User: The target is a nuclear transport factor 2 family protein from Verrucomicrobiota.

Target sequence: MDTNNTISLPAVVASFLGAANRFDAVAAAACFTSDATFRDNGREFIGTAAIERLMTESNEVRPHITVTSAKVDGTTAGIVGTVVGNFPESPVELDFEFQLQDGKISQLTVS

Starting minibinder: FEFTEEDRELFRRLMERLDEAIKREVERLEGVDEETKEEIYRKLRRRARRALLDVFLRYVKEERRRRERR

Modelled complex:
């Protein structure tokens, strides 16, 4: 009865994940609106400059994100990603919640 | 940059203690059904693990710098 849920990511979300997996902090930050909010485990980073610095710091452990599920609803995308990297007890499963605006990310919460 | 086996073992032990504490406190919640307790547990554990990792990364980087200057 219910439809097959084909996982399809908004273009900017796919671009962000690709940039992150290439450790390209500049390209990753460019996916956000200029006043976007990135919340990472209760820490808040506002604006693309702060987000670029966060991504640069994160790249130190060379993380790779593999999407294992996604739910896309209008301007909201929620994904579950398995993250492998140079950190204790890798891999880890993280939830990424995106809010989108005009083809860019206006808010991202990682938990 | 690389974590040593000693670093990884310390991280594991700290996480085990945090996990035990979180389980204890979640189990004490009254008026909360089991599904909600499990949800609270998962969120708290995830947050604690991320916070510990952030602190641990800074510690290891500082320790490496100190050793290189000797």

Model: All structures and binding changes here are computational predictions, not measurements.

User: In the first trial, does F3I+R49W+L53Y in the binder do anything to binding at all?

Model: Not really, it's predicted to be neutral. The swaps shrink a side chain in the opening loop and add two aromatics to helix 2, but neither version can be placed reliably on the target. The starting design remains the parent sequence.

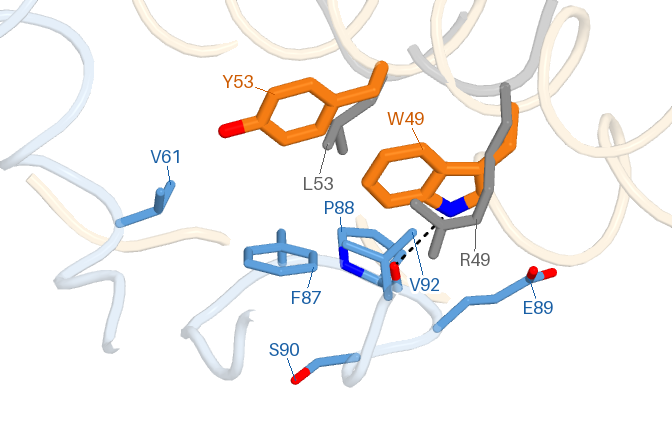
R49W+L53Y with target V61, F87, P88 and E89, showing old side chains in gray, new ones in orange and target residues in blue. These views use one predicted model apiece and draw its polar contacts as dashes; some don't hold up in repeat predictions, and the text doesn't count them.

User: Does R46K+L57H leave binding unchanged?

Model: No, predicted binding goes up sharply, and a defined interface appears. On helix 2, K46 hydrogen-bonds to the target backbone at E93 and S111, rests against L94 and forms a salt bridge with D95. Binder H57 makes a hydrogen bond to target E60 that a leucine side chain cannot. Either swap could drive the gain, and both enter the parent sequence.

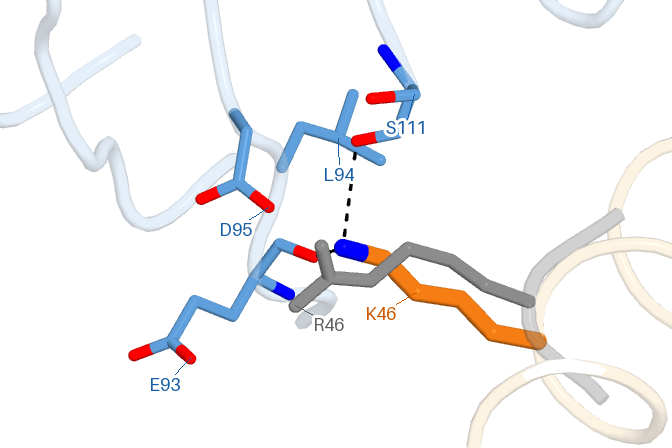
R46K with target E93, L94, D95 and S111.

User: Can the E2H+K46Q variant out-bind the parent sequence?

Model: No, it's predicted to fall short. Loop position 2 loses its faint contact with target N86. Q46 keeps the bond to target E93 but loses S111, L94 and D95, while binder R45 gains a salt bridge to target E89. Lysine's charge and reach probably matter, though E2H may contribute. Neither swap is kept.

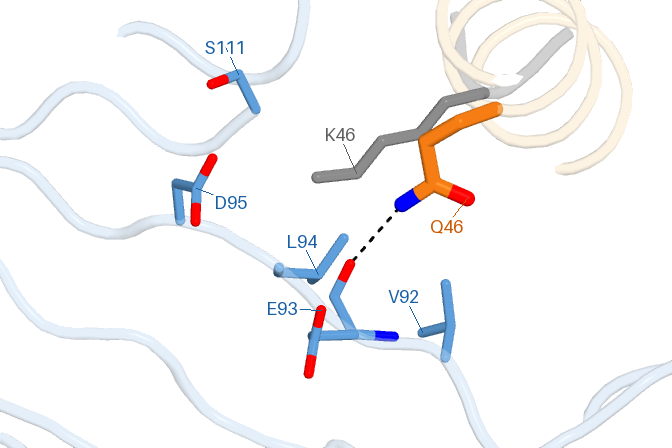
K46Q with target E93, L94, D95 and S111.

User: Does F11E+L53Q affect binding at all?

Model: Yes, it greatly weakens predicted binding, leaving no reliable complex. In the parent sequence, which stands, F11 on helix 1 covers target P88 and E89, and L53 on helix 2 meets target F87 and P88. Polar replacements likely suit these nonpolar rings poorly, and E11 may also repel E89.

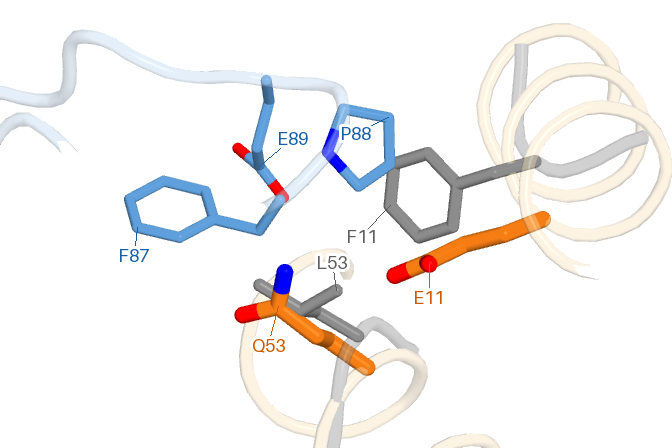
F11E+L53Q with target F87, P88 and E89.

User: Does R47N leave binding unchanged?

Model: No, predicted binding goes down, so R47 stays. Both residues hydrogen-bond to target N41 through their backbone in helix 2, so the contacts don't explain the loss. Asparagine's lower tendency to form helices is one possibility.

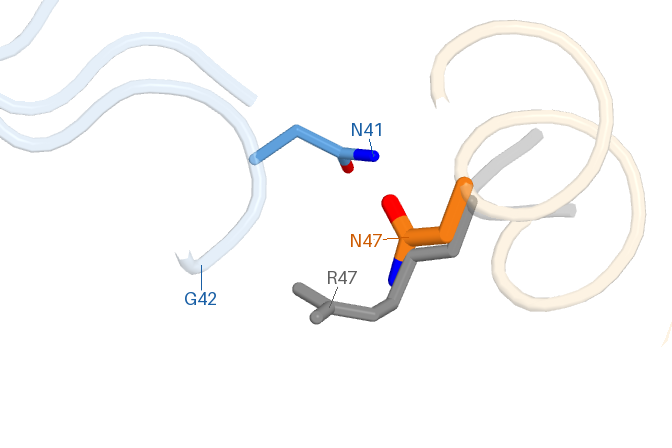
R47N with target N41 and G42.

User: Can M15F+K46E+R50K out-bind the parent sequence?

Model: No, it falls far short in the prediction, loses its defined placement and is discarded. M15 on helix 1 only grazes target E89, but K46 pairs with target D95, and R50 on helix 2 pairs with target D40 while lying against N41 and L94. A negative charge facing D95 is a plausible cause, though this trial cannot separate the swaps.

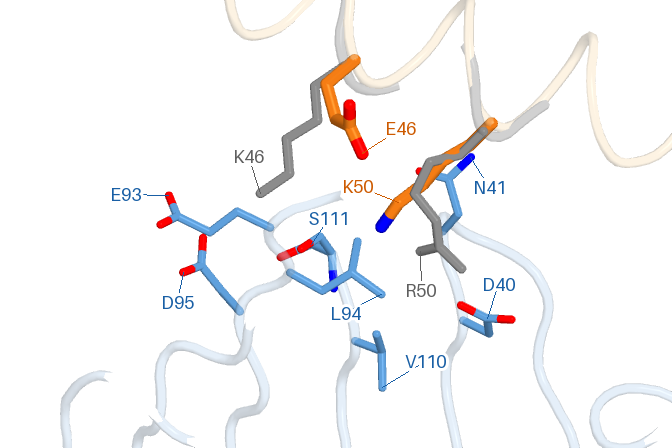
K46E+R50K laid onto the earlier design's pose, with target D40, N41, L94 and D95.

User: Does E2I+R50K+L53F do anything to binding?

Model: Yes, it severely weakens predicted binding, and no convincing arrangement remains. E2 has little contact to lose, which points toward the other swaps. Lysine keeps the charge facing target D40 but lacks arginine's broad hydrogen-bonding tip, and phenylalanine may crowd target F87 and P88. The parent sequence stands.

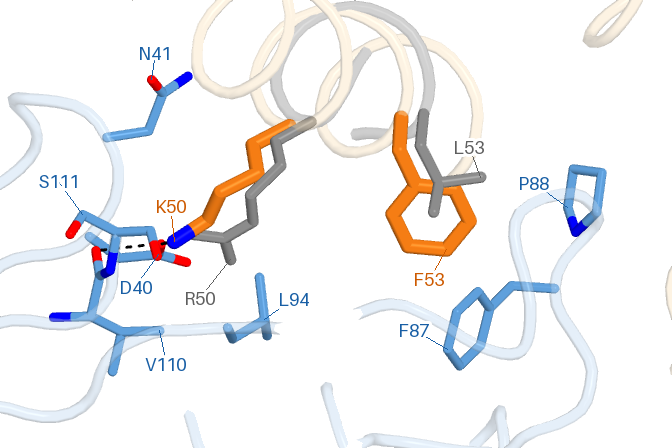
R50K+L53F with target D40, N41, F87 and P88.

User: Is binding unchanged by R49A?

Model: No, predicted binding goes up, and A49 joins the parent sequence. R49 on helix 2 hydrogen-bonds to the target backbone at P88 and E89 and leans on E89, which alanine only brushes. Binder R8 also loses its bond to target F87's backbone, but R45 gains a salt bridge with target E89. Removing a long, charged neighbor may free R45 to make that pairing.

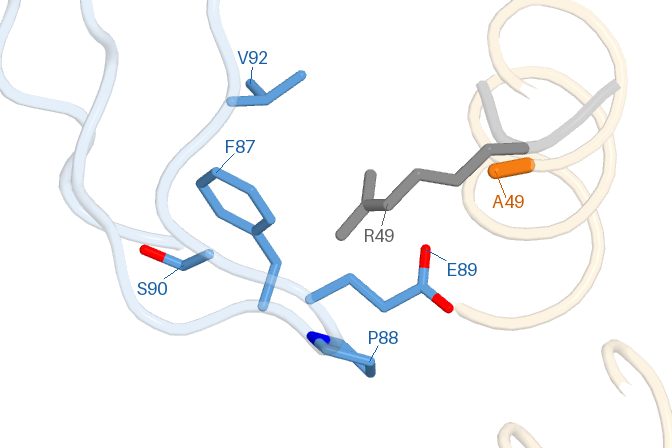
R49A with target F87, P88, E89 and V92.

User: Can A49F+D54P out-bind the parent sequence?

Model: No, they're predicted to tie, so neither swap is kept. F49 adds packing against target F87, E89 and V92, while P54 gives up a salt bridge to target R43 and may strain helix 2. A gain and a loss could be cancelling.

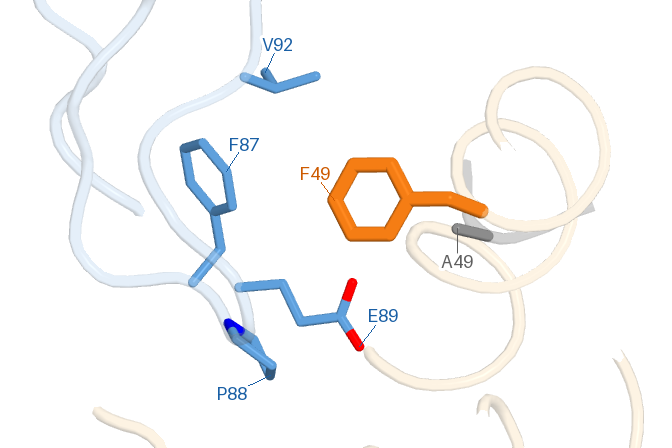
A49F with target F87, P88, E89 and V92.

User: Does D54L+H57Y+K61E have any effect on binding?

Model: Yes, it weakens predicted binding and is dropped. L54 replaces the salt bridge to target R43 with packing, and Y57 touches target E60 and V61 without histidine's hydrogen bond. Farther along helix 2, K61E turns a salt bridge with E60 into a meeting of like charges, a likely penalty. Binder R8 also loses its bond to target N86, and L53 its contact with target P88.

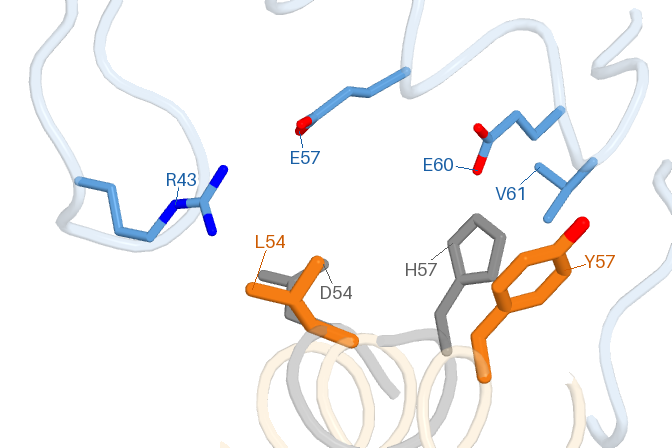
H57Y+D54L with target R43, E57, E60 and V61.

User: Does F1L+F3I+F11H leave binding as it is?

Model: No, predicted binding drops steeply, so the phenylalanines stay. L1 keeps its backbone bond to target N86, and H11 still meets target P88 and E89. I3, however, retains only N86, losing target F87 and P88, although binder F56 picks up P88. The lost loop packing may explain part of the drop, as may a more polar ring at 11.

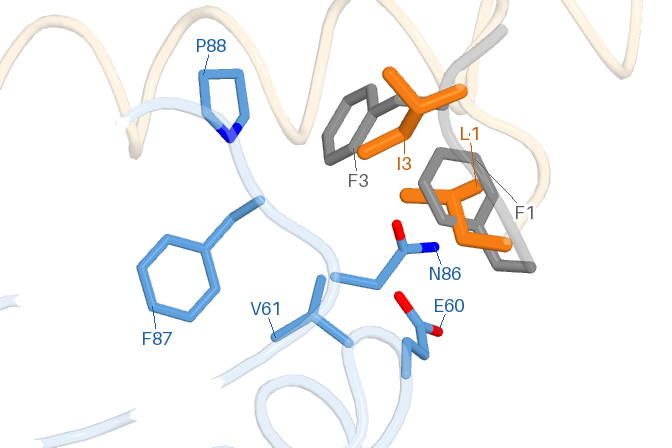
F3I+F1L with target V61, N86, F87 and P88.

User: Can R24E+R47K+D54L bind better than the parent sequence?

Model: No, the prediction is a tie, and nothing carries forward. Position 24 on helix 1 has no lasting target contact either way, and K47 preserves the backbone bond to target N41. L54 again trades the salt bridge with target R43 for packing, while binder K61 gains one with target E57. The R43 bridge therefore seems replaceable.

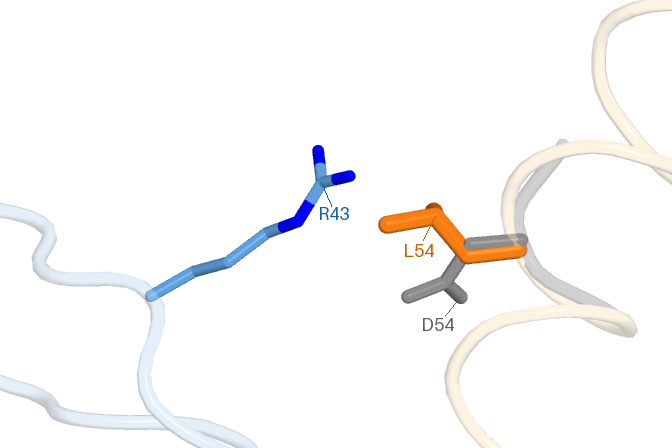
D54L with target R43.

User: Does F11M+D54E do anything to binding?

Model: Yes, it weakens it in the model, so neither swap stays. E54 keeps the salt bridge to target R43 and adds packing. M11 holds target P88 but loses E89, which binder M15 now covers. Binder F3 and L53 lose packing against target N86 and P88, respectively, suggesting that F11's ring helps organize its neighbors.

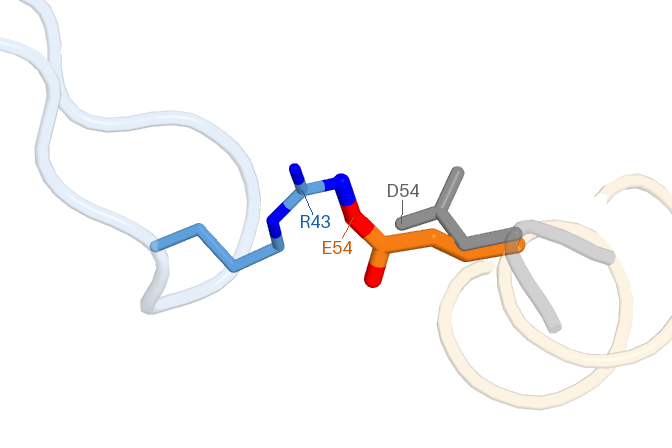
D54E with target R43.

User: Does R50L+L53R leave binding unchanged?

Model: No, predicted binding falls sharply, with no dependable placement. Leucine cannot reproduce R50's salt bridge to target D40, and R53 brings a charge to where L53 meets target F87 and P88. Either mismatch could be responsible, and the parent sequence stands.

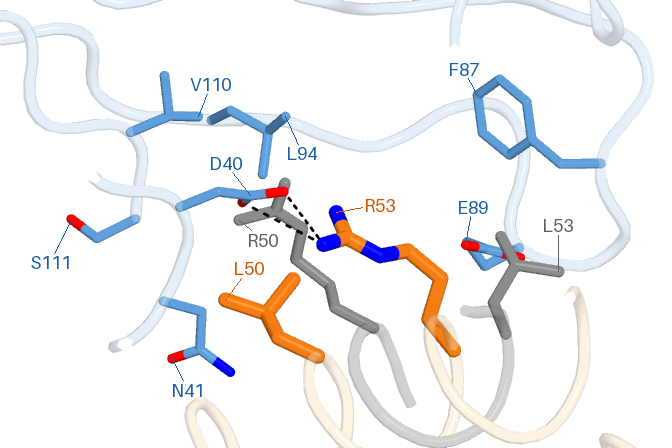
R50L+L53R with target D40, N41, F87 and L94.

User: Can R8M+K23R+D54S out-bind the parent sequence?

Model: Yes, it's predicted to, and all three swaps carry forward. On helix 1, M8 exchanges a hydrogen bond to target N86 for packing against F87 and P88, while position 23 stays off the interface. S54 replaces the salt bridge to target R43 with a hydrogen bond. The backbone bond to N86 passes from binder F1 to F3, and they gain contacts with target E60 and V61, respectively. Better nonpolar coverage may be the reason, but no swap is tested alone.

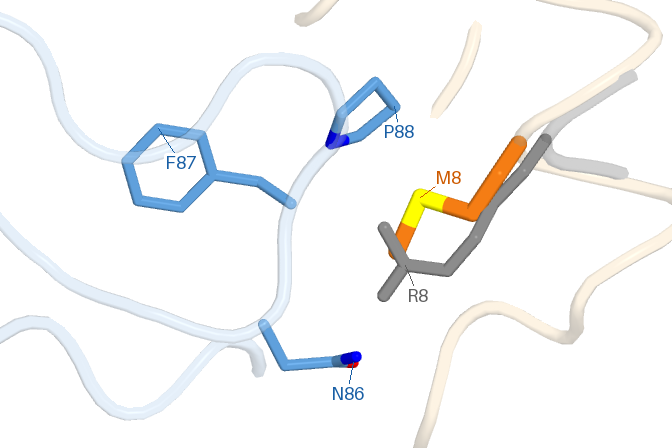
R8M with target N86, F87 and P88.

User: Does L44E affect binding at all?

Model: Not really, it's computed to be neutral and isn't kept. Neither residue at this helix 2 position holds onto the target. Binder K46 loses its packing against target L94 at no evident cost.

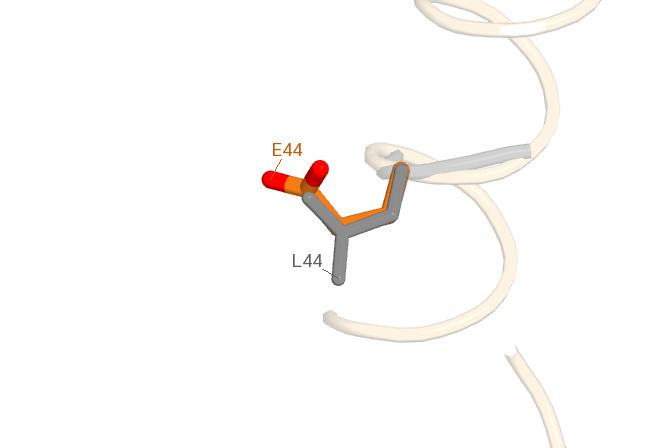
L44E, with no target residue near enough to draw.

User: Does E2K+R50W+S54A leave binding unchanged?

Model: No, predicted binding goes far down, and the swaps are dropped. K2 lets go of target N86, and binder F3 loses its backbone bond there. W50 reduces the salt bridge with target D40 to a hydrogen bond and loses the bond to V110's backbone, while A54 cannot hydrogen-bond to target R43. New packing, of W50 against target V92 and R47 against target N41, apparently cannot compensate.

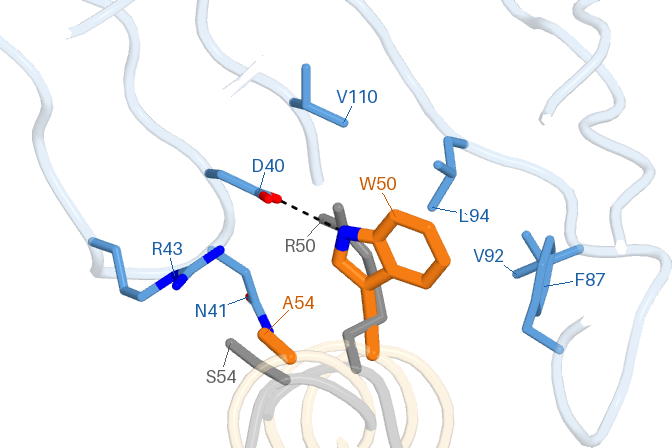
R50W+S54A with target D40, R43, V92 and V110.

User: Which design is best overall?

Model: The one carrying R8M+K23R+R46K+R49A+D54S+L57H, which has a confidently modelled interface and far better predicted binding than the start.

Final sequence: FEFTEEDMELFRRLMERLDEAIRREVERLEGVDEETKEEIYRKLRKRAARALLSVFHRYVKEERRRRERR

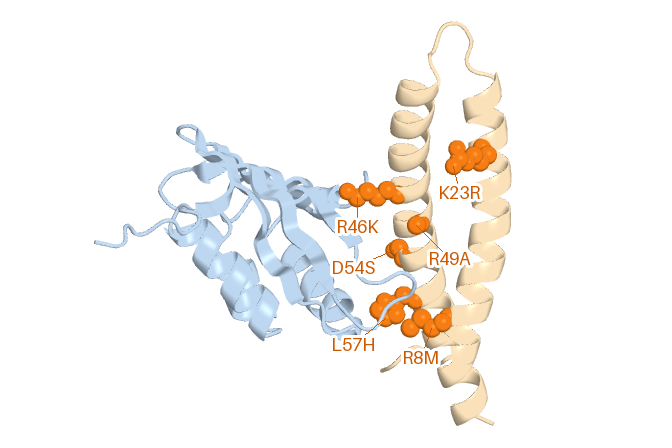
The final complex, with the target pale blue, the binder pale orange and side chains that differ from the start as orange spheres.

User: What does this target want from a binder?

Model: The predictions favor nonpolar side chains around target F87 and P88, supplied by binder F3, M8, F11 and L53, with F1 covering target E60 and V61. They also favor positive charges facing the target's acidic residues: R50 at D40, R45 at E89, and K61 at E57 and E60. Binder K46 donates hydrogen bonds to the target backbone at E93 and S111, while H57 and S54 bond to target E60 and R43.

Within the binder, alanine beats arginine at 49 and arginine beats asparagine at 47, each shown by a single swap, while position 54 seems fairly tolerant. The other preferences rest on combined swaps and are less certain. They argue against polar residues at 11 or 53, acidic ones at 46 or 61, and replacing R50 or the loop phenylalanines.